Antibody mutants against an actinomycete toxin

The target is the toxin component of a toxin-antitoxin system from Actinomycetes.

Target sequence: MWHNNRVEVFESALKHGIDPEDSLYVVQHSLRSFLMREDPRKVLYLGFSSSGQALEVVTAETELFGEALIHSMPMRKRYQKLMEGGRNE

Starting antibody Fv, numbered sequentially along each chain: VH: QVQLVQSGAEVKKPGASVKVSCKASGYNFRFALINWVRQAPGQGLEWMGWIYPNDGSTNYAQKVQGRVTMTADTSTSTAYMDLRSLRSDDTAVYYCARGDLQYDEDSPVFMDVWGQGTTVTVSS VL: DIVMTQTPLSLSVTPGQPASISCKSSQSLLNDEGNNDLYWYLQKPGQPPQLLIYEGSNRFSGVPDRFSGSGSGTDFTLKISRVEAEDVGIYYCMQDHQSPYTFGQGTKVEIK

Predicted complex (target, then binder):
Amino acid sequence: MWHNNRVEVFESALKHGIDPEDSLYVVQHSLRSFLMREDPRKVLYLGFSSSGQALEVVTAETELFGEALIHSMPMRKRYQKLMEGGRNE
Amino acid sequence: QVQLVQSGAEVKKPGASVKVSCKASGYNFRFALINWVRQAPGQGLEWMGWIYPNDGSTNYAQKVQGRVTMTADTSTSTAYMDLRSLRSDDTAVYYCARGDLQYDEDSPVFMDVWGQGTTVTVSS
Amino acid sequence: DIVMTQTPLSLSVTPGQPASISCKSSQSLLNDEGNNDLYWYLQKPGQPPQLLIYEGSNRFSGVPDRFSGSGSGTDFTLKISRVEAEDVGIYYCMQDHQSPYTFGQGTKVEIK
Repeated sequence: MWHNNRVEVFESALKHGIDPEDSLYVVQHSLRSFLMREDPRKVLYLGFSSSGQALEVVTAETELFGEALIHSMPMRKRYQKLMEGGRNE
Repeated sequence: QVQLVQSGAEVKKPGASVKVSCKASGYNFRFALINWVRQAPGQGLEWMGWIYPNDGSTNYAQKVQGRVTMTADTSTSTAYMDLRSLRSDDTAVYYCARGDLQYDEDSPVFMDVWGQGTTVTVSS
Repeated sequence: DIVMTQTPLSLSVTPGQPASISCKSSQSLLNDEGNNDLYWYLQKPGQPPQLLIYEGSNRFSGVPDRFSGSGSGTDFTLKISRVEAEDVGIYYCMQDHQSPYTFGQGTKVEIK
């Protein structure tokens, strides 16, 4: 869970039909996360929703709303490969 | 221009180890897989595994699991494949190949750019 | 492991004539996005493999249009409409549907 701040959901995070609750679940319980860039800070989260759907979810730090969901979609094959790999357990 | 340049040929005895390097340029090394593929003399291609340089995660082919370690140094954009307990049937040309591209690439393709190959000869 | 079986293993072609190579996988390569996880590579003598076809039928950048891929699921074909001298080498199909990623045995194409 990112800290106690409410996460704002931008329209761009809705365009692939992913329920915002599922997107937020992945942010909170991701299997992997990657800092994509600074300024603005963007983070990619990879994981499964509570119903087991594999998702890729992007957040960005915004001036007005703090962290916001800006993208969410079914996890693409390129990232499914990363889920097959192992880190040092 | 995307390029993978590998270290030079190696001659080893059974039981030794070899470490092959693969230096990347022309793209964001951190966010694409590096695969390792080998080819024994007169034989086909055998995938050994990949490393994701961004977080060091790996996926090894079961046949080499336990003997291989793949690492990456993002400060030098260099991937490494260390193969231990060498046997004569490890004699091969070892290739590195770039895997899928970073986020938002429209046309990610697996193993689209290959290094020139590194010949490893294991003989007693 | 997914077994990739190529036929023929060797092919001798008169220049300017067509060539056809079959690749069969032991499991379907159709992924959740509706694409086939099937690639074709050419390894020319003394060179690393180079990508020709991805997703079963898409030509990689710079690949001549005399190369075409077709098929779906478990049965795939690479066709060369008119074989040229520069097409000589060993052709491999490969799958990245599941680990370990595997290649066919290779098909050697020669000019007779």

All structures and binding effects here are computed predictions, not measurements.

1. Q: With heavy Y52A and Y103W, is binding tightened or loosened? A: Tightened, by prediction. In CDR-H2, alanine gives up tyrosine's packing on target Phe34. In CDR-H3, tryptophan still packs on target Met36, Val58 and His71, but loses the His71 hydrogen bond and the packing on Leu44 and Tyr79. Its larger ring may suit this mostly nonpolar patch, though neither mutation is isolated. This becomes the running best.

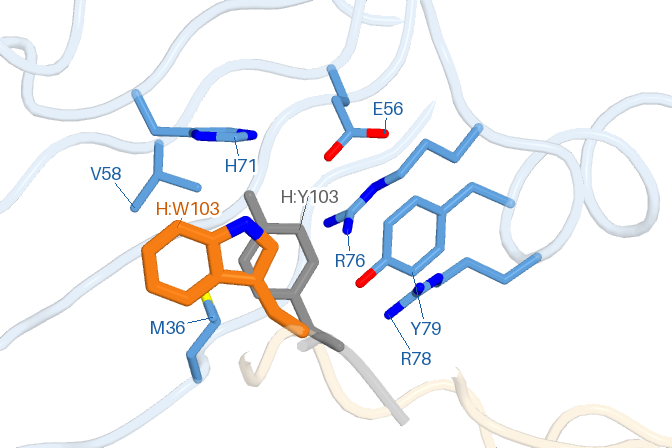
Heavy Y103W near target Met36, Val58, His71 and Tyr79, with the old side chain gray, the new one orange and target residues blue. Only one of the repeated predictions is pictured each time, with dashes for its possible hydrogen bonds; the text counts only contacts that most of the models share.

2. Q: Would dropping heavy L33I plus W50F mean missing a better binder? A: No; predicted binding declines. Heavy Trp50 packs on target Lys81, Leu82 and Gly85, while heavy Leu33 only grazes that helix. The smaller ring may cover it less well, but the mutant cannot be docked reliably, so the cause is uncertain.

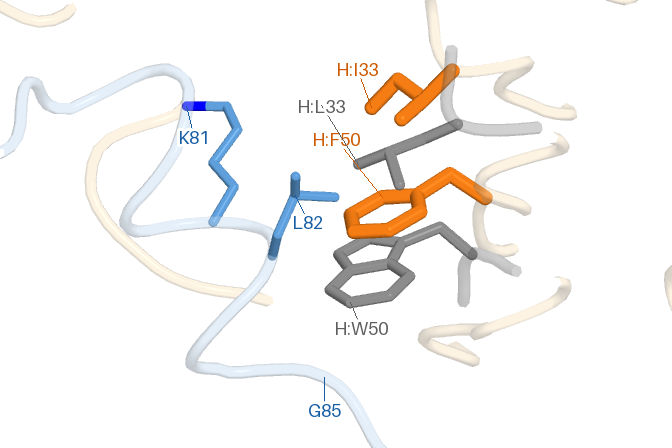
Heavy W50F and L33I beside target Lys81, Leu82 and Gly85.

3. Q: Does heavy F110G damage binding? A: It does; modelled binding suffers badly. The CDR-H3 phenylalanine packs on target Lys81, and with glycine no trustworthy complex emerges. Losing the ring may leave the loop unsupported.

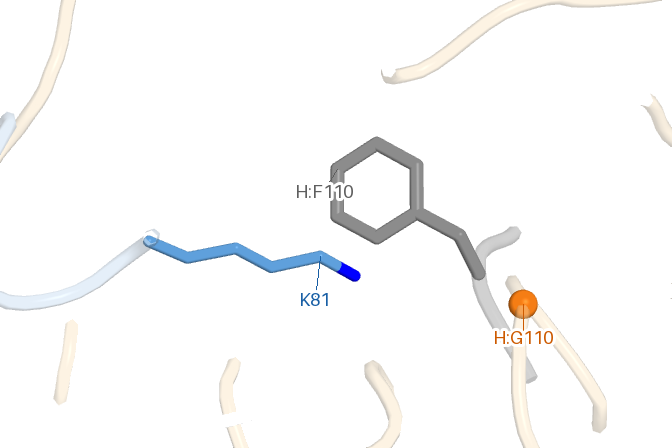
Heavy F110G beside target Lys81.

4. Q: Does heavy D55R tighten or loosen binding? A: It is predicted to loosen it greatly. The CDR-H2 aspartate forms salt bridges with target Arg32 and Arg87. An arginine would probably repel them, though the mutant's placement is uncertain.

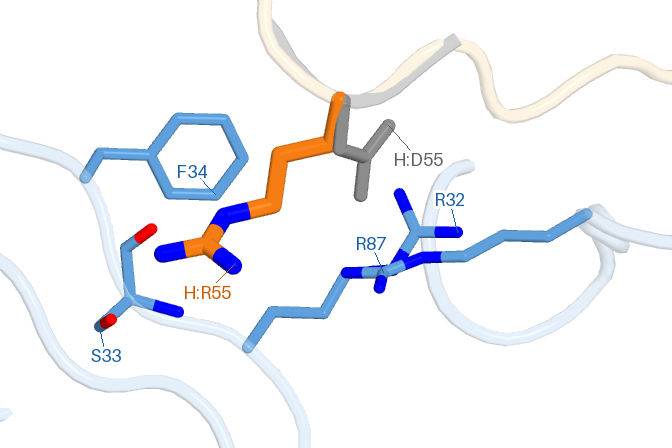
Heavy D55R, laid onto the earlier design's pose, near target Arg32, Phe34 and Arg87.

5. Q: I'm tempted to drop heavy A52F. Would I miss a better binder? A: Yes, keep it; computed binding is far stronger. Alanine hardly reaches target Leu82, whereas phenylalanine packs on both Leu82 and Phe34, apparently filling a hydrophobic gap. Heavy Phe31 also gains packing on target Leu44 and Tyr79. This is the new running best.

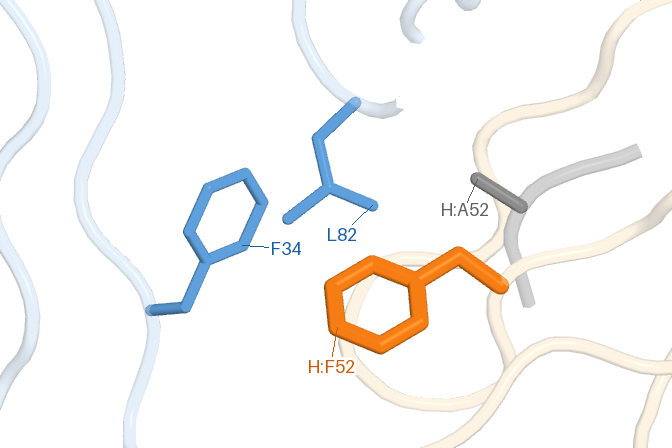
Heavy A52F with target Phe34 and Leu82.

6. Q: Assess whether heavy G99E damages binding. A: It doesn't; predicted binding improves. The CDR-H3 glycine has no lasting target contact, while glutamate forms a salt bridge with target Lys81, the likely source of the gain. Heavy Glu105 also picks up target His16, and heavy Phe110 loses Lys81. The running best now includes G99E.

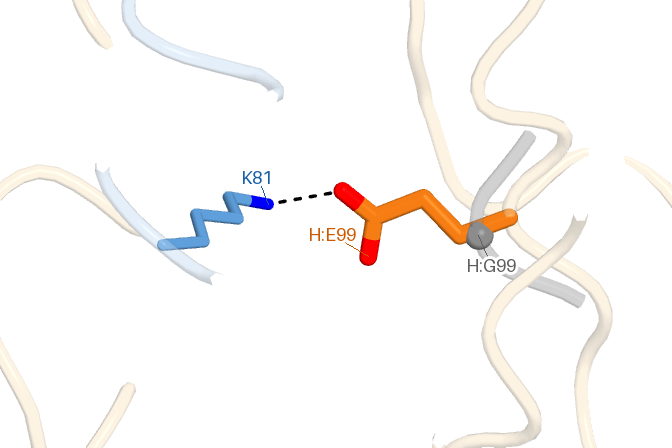
Heavy G99E with target Lys81.

7. Q: With heavy D104L and light D32S, is binding tightened or loosened? A: Seemingly neither, as modelled. Heavy 104 hydrogen-bonds to target Arg76 through its backbone, which leucine does too. Light 32, in CDR-L1, goes from no stable contact to brushing target Gln80. Neither acid appears essential, and the running best stands.

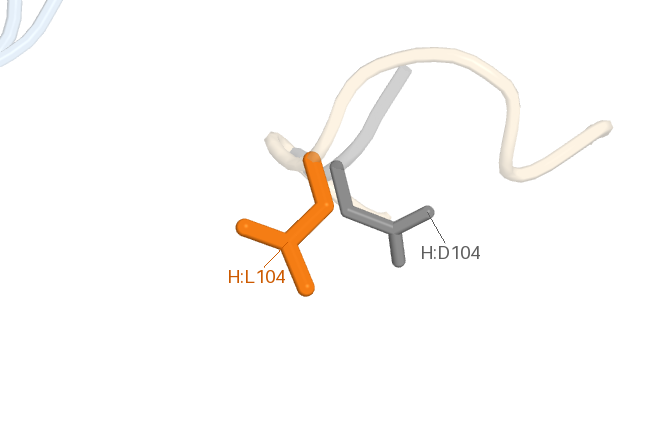
Heavy D104L, with no target residue near enough to draw.

8. Q: Would discarding heavy N54D plus E99T cost a better binder? A: No, drop it; predicted binding falls sharply. Heavy Asn54 packs on target Phe34 and hydrogen-bonds to the Leu35 backbone; aspartate loses that bond and only skims Phe34. Threonine, short and neutral, forfeits the salt bridge to target Lys81. Either loss could be responsible.

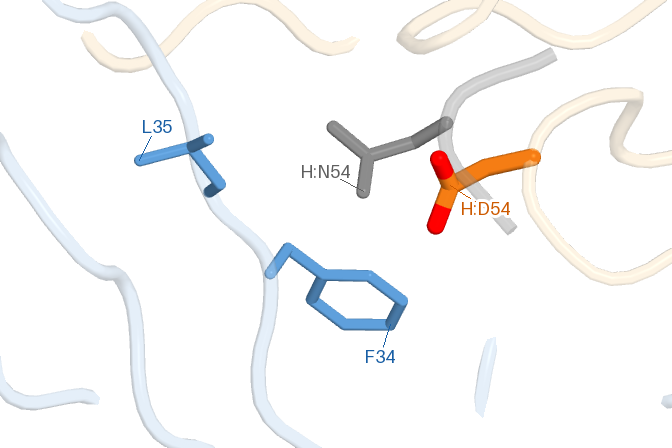
Heavy N54D near target Phe34 and Leu35.

9. Q: Do heavy D104L and F110Y damage binding? A: They don't; computed binding is stable. Leucine again keeps the backbone bond to target Arg76, and neither ring at heavy 110 holds a steady target contact. The mutant is not carried forward.

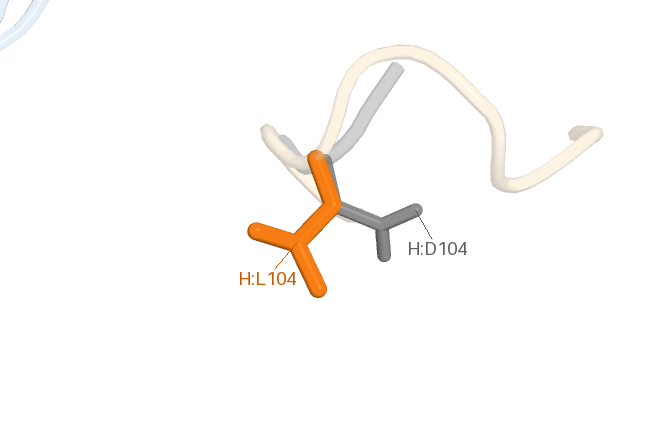
Heavy D104L, with no target residue within drawing range.

10. Q: Do heavy F52Y and W103Y tighten or loosen binding? A: They loosen it greatly, by prediction. Both restore starting residues. Heavy Tyr52 still packs on target Phe34 and Leu82, but brings a hydroxyl to a nonpolar site. Heavy Tyr103 keeps target Met36, yet loses the His71 packing and the backbone bond to Tyr79. Their shares of the loss cannot be separated.

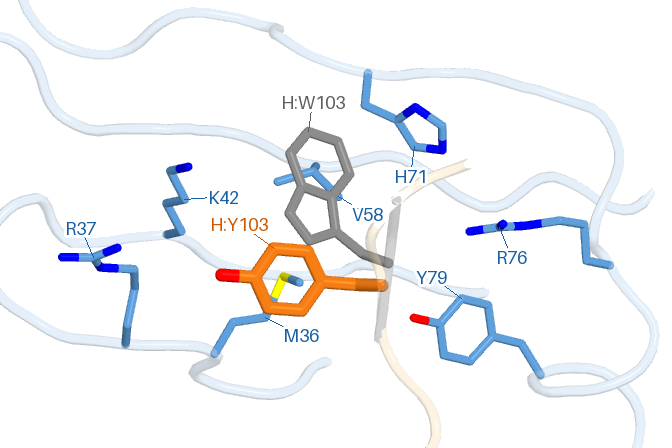
Heavy W103Y near target Met36, His71, Arg76 and Tyr79.

11. Q: If I drop heavy P108G, do I miss a better binder? A: No, it is expected to bind about the same. Proline and glycine both just graze target Arg78, so this CDR-H3 position seems not to need proline's rigidity. The running best keeps proline.

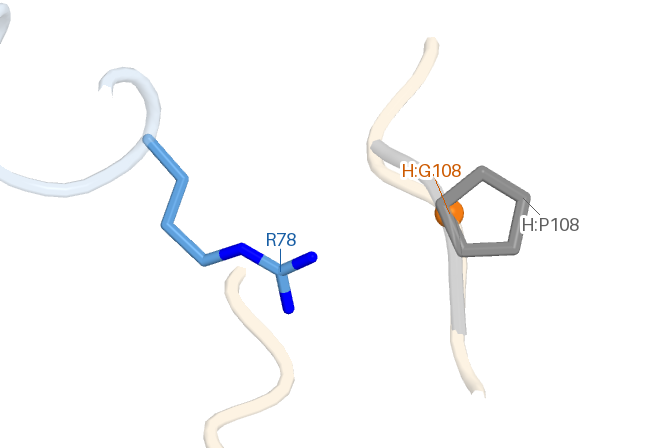
Heavy P108G beside target Arg78.

12. Q: Assess whether heavy R30T damages binding. A: It doesn't; modelled binding holds steady. The CDR-H1 arginine packs on target Leu35, whereas the shorter threonine only brushes Met36. A salt bridge gained between heavy Asp55 and target Arg87 may compensate. The running best is unchanged.

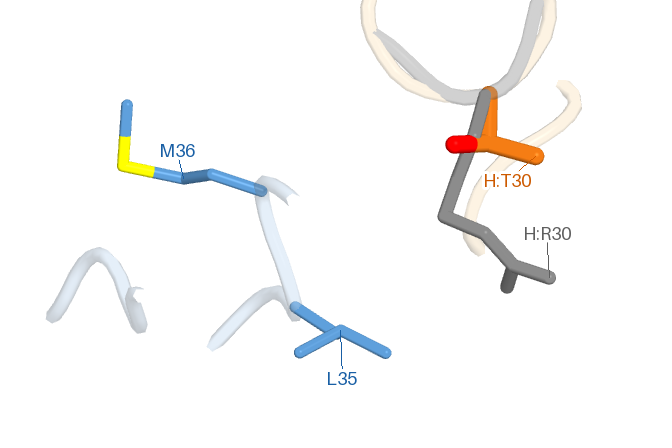
Heavy R30T near target Leu35 and Met36.

13. Q: With heavy F52L and D104S, is binding tightened or loosened? A: Loosened, according to the prediction. Leucine still packs on target Phe34 and Leu82, and serine keeps the backbone bond to Arg76, so these contacts don't explain the decline. Since heavy 104 tolerates leucine, the lost ring at heavy 52 is the likelier, though unproven, cause.

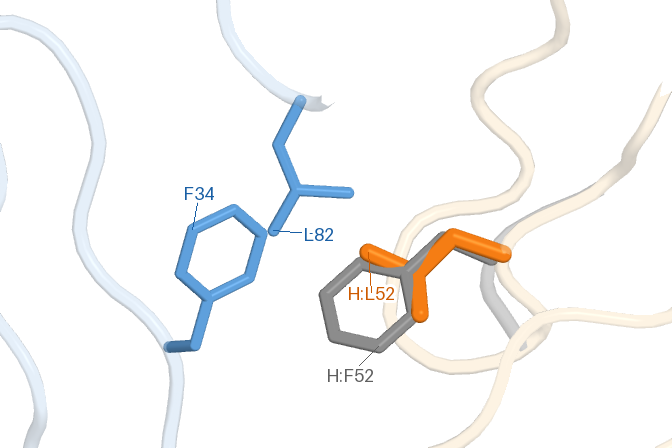
Heavy F52L with target Phe34 and Leu82.

14. Q: Would leaving out heavy S57R mean missing a better binder? A: No, predicted binding is about level. The CDR-H2 serine hydrogen-bonds to target Arg32. Arginine packs more widely and bonds to the target Gly85 backbone, but sits near the like charges of Arg32 and Arg87, and heavy Asp55 loses its Arg32 salt bridge. These effects may cancel, and serine stays.

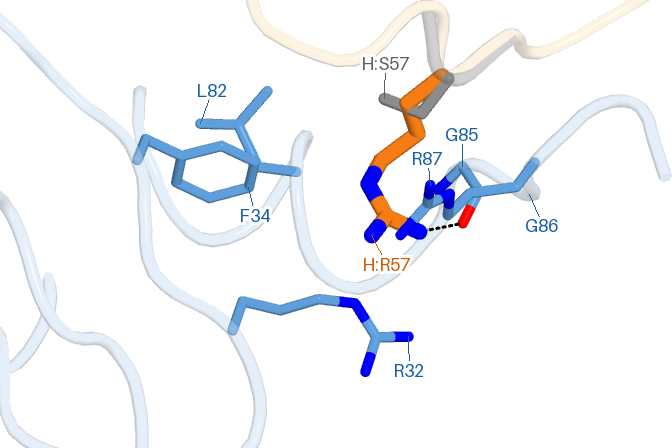
Heavy S57R among target Arg32, Leu82, Gly85 and Arg87.

15. Q: Does heavy F110Y alone damage binding? A: It doesn't; computed binding barely moves, and the running best stands. Neither ring touches the target consistently. Given the earlier glycine result, bulk here may serve to support CDR-H3.

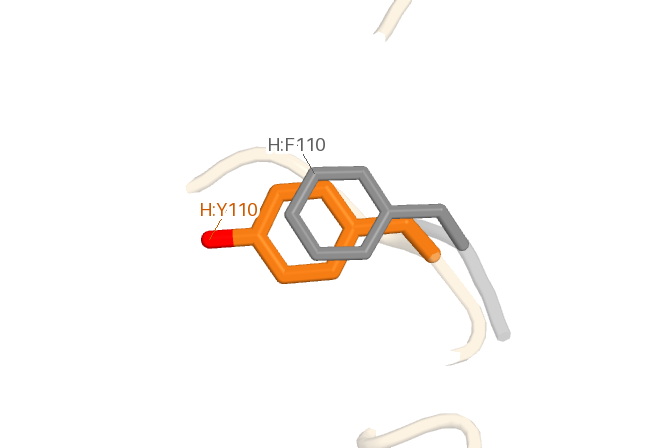
Heavy F110Y, with no target residue close enough to show.

16. Q: With heavy D55N and light D96F, is binding tightened or loosened? A: Much loosened, in the model. Heavy Asn55 loses the salt bridge to target Arg32. In CDR-L3, light Phe96 loses those to target Lys77 and Lys81, making only a backbone bond to Lys77. Both mutations strip acids from a basic surface, so either or both may be to blame.

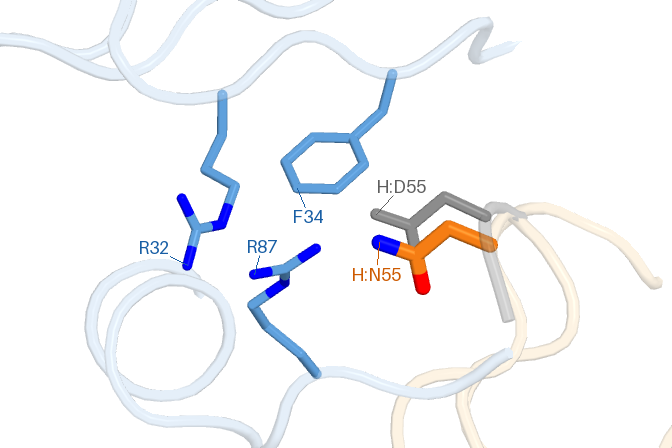
Heavy D55N near target Arg32, Phe34 and Arg87.

17. Q: I'm tempted to drop heavy S107I. Would I miss a better binder? A: No, its predicted binding is about the same. Serine and isoleucine both hydrogen-bond to target Arg78 through the CDR-H3 backbone, so the side chain seems to matter little. Serine is retained.

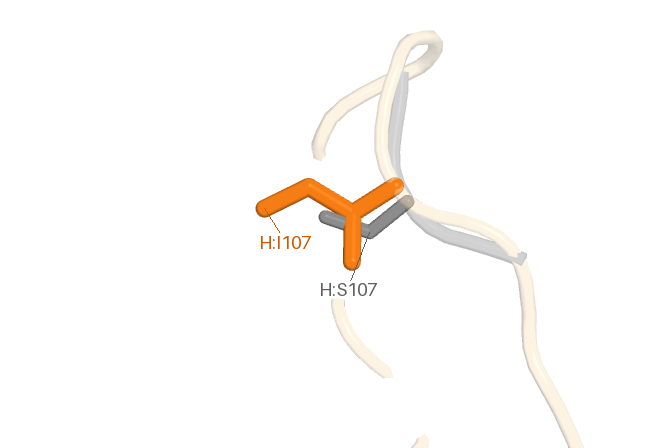
Heavy S107I, with no target residue near enough to appear.

The overall best is mutant 6, which carries heavy Y52F, G99E and Y103W relative to the start and is predicted to bind far better.

Final sequence: VH: QVQLVQSGAEVKKPGASVKVSCKASGYNFRFALINWVRQAPGQGLEWMGWIFPNDGSTNYAQKVQGRVTMTADTSTSTAYMDLRSLRSDDTAVYYCAREDLQWDEDSPVFMDVWGQGTTVTVSS VL: DIVMTQTPLSLSVTPGQPASISCKSSQSLLNDEGNNDLYWYLQKPGQPPQLLIYEGSNRFSGVPDRFSGSGSGTDFTLKISRVEAEDVGIYYCMQDHQSPYTFGQGTKVEIK

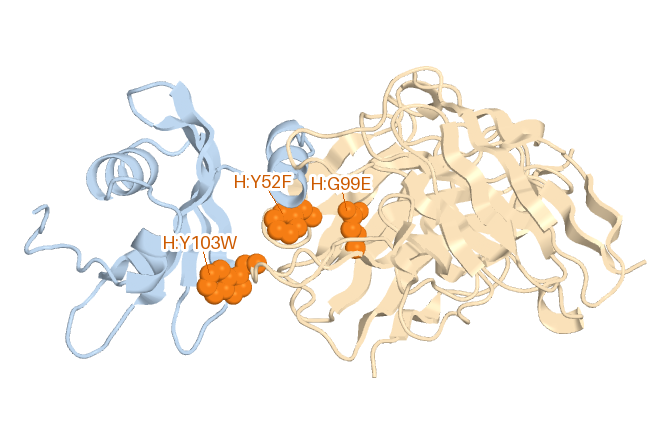
The final complex, with the target pale blue, the binder pale orange and side chains that differ from the start as orange spheres.

The predictions favor aromatic side chains on this target's nonpolar patches: phenylalanine at heavy 52 against target Phe34 and Leu82 and, less certainly, tryptophans at heavy 103 against Met36 and His71 and at heavy 50 against the Lys81 to Gly85 stretch. They favor acids facing its basic residues: heavy Glu99 at target Lys81, heavy Asp55 at Arg32, and probably light Asp96 at Lys77 and Lys81. Heavy 110 appears to need a bulky ring, while heavy 30, 57, 104, 107 and 108 tolerate the changes tried.

They argue against arginine at heavy 55, glycine at heavy 110 and alanine in place of phenylalanine at heavy 52. On the weaker evidence of paired mutations, they also disfavor neutralizing the salt-bridging acids, replacing heavy Asn54 with aspartate, shrinking either tryptophan, and putting tyrosine or leucine at heavy 52.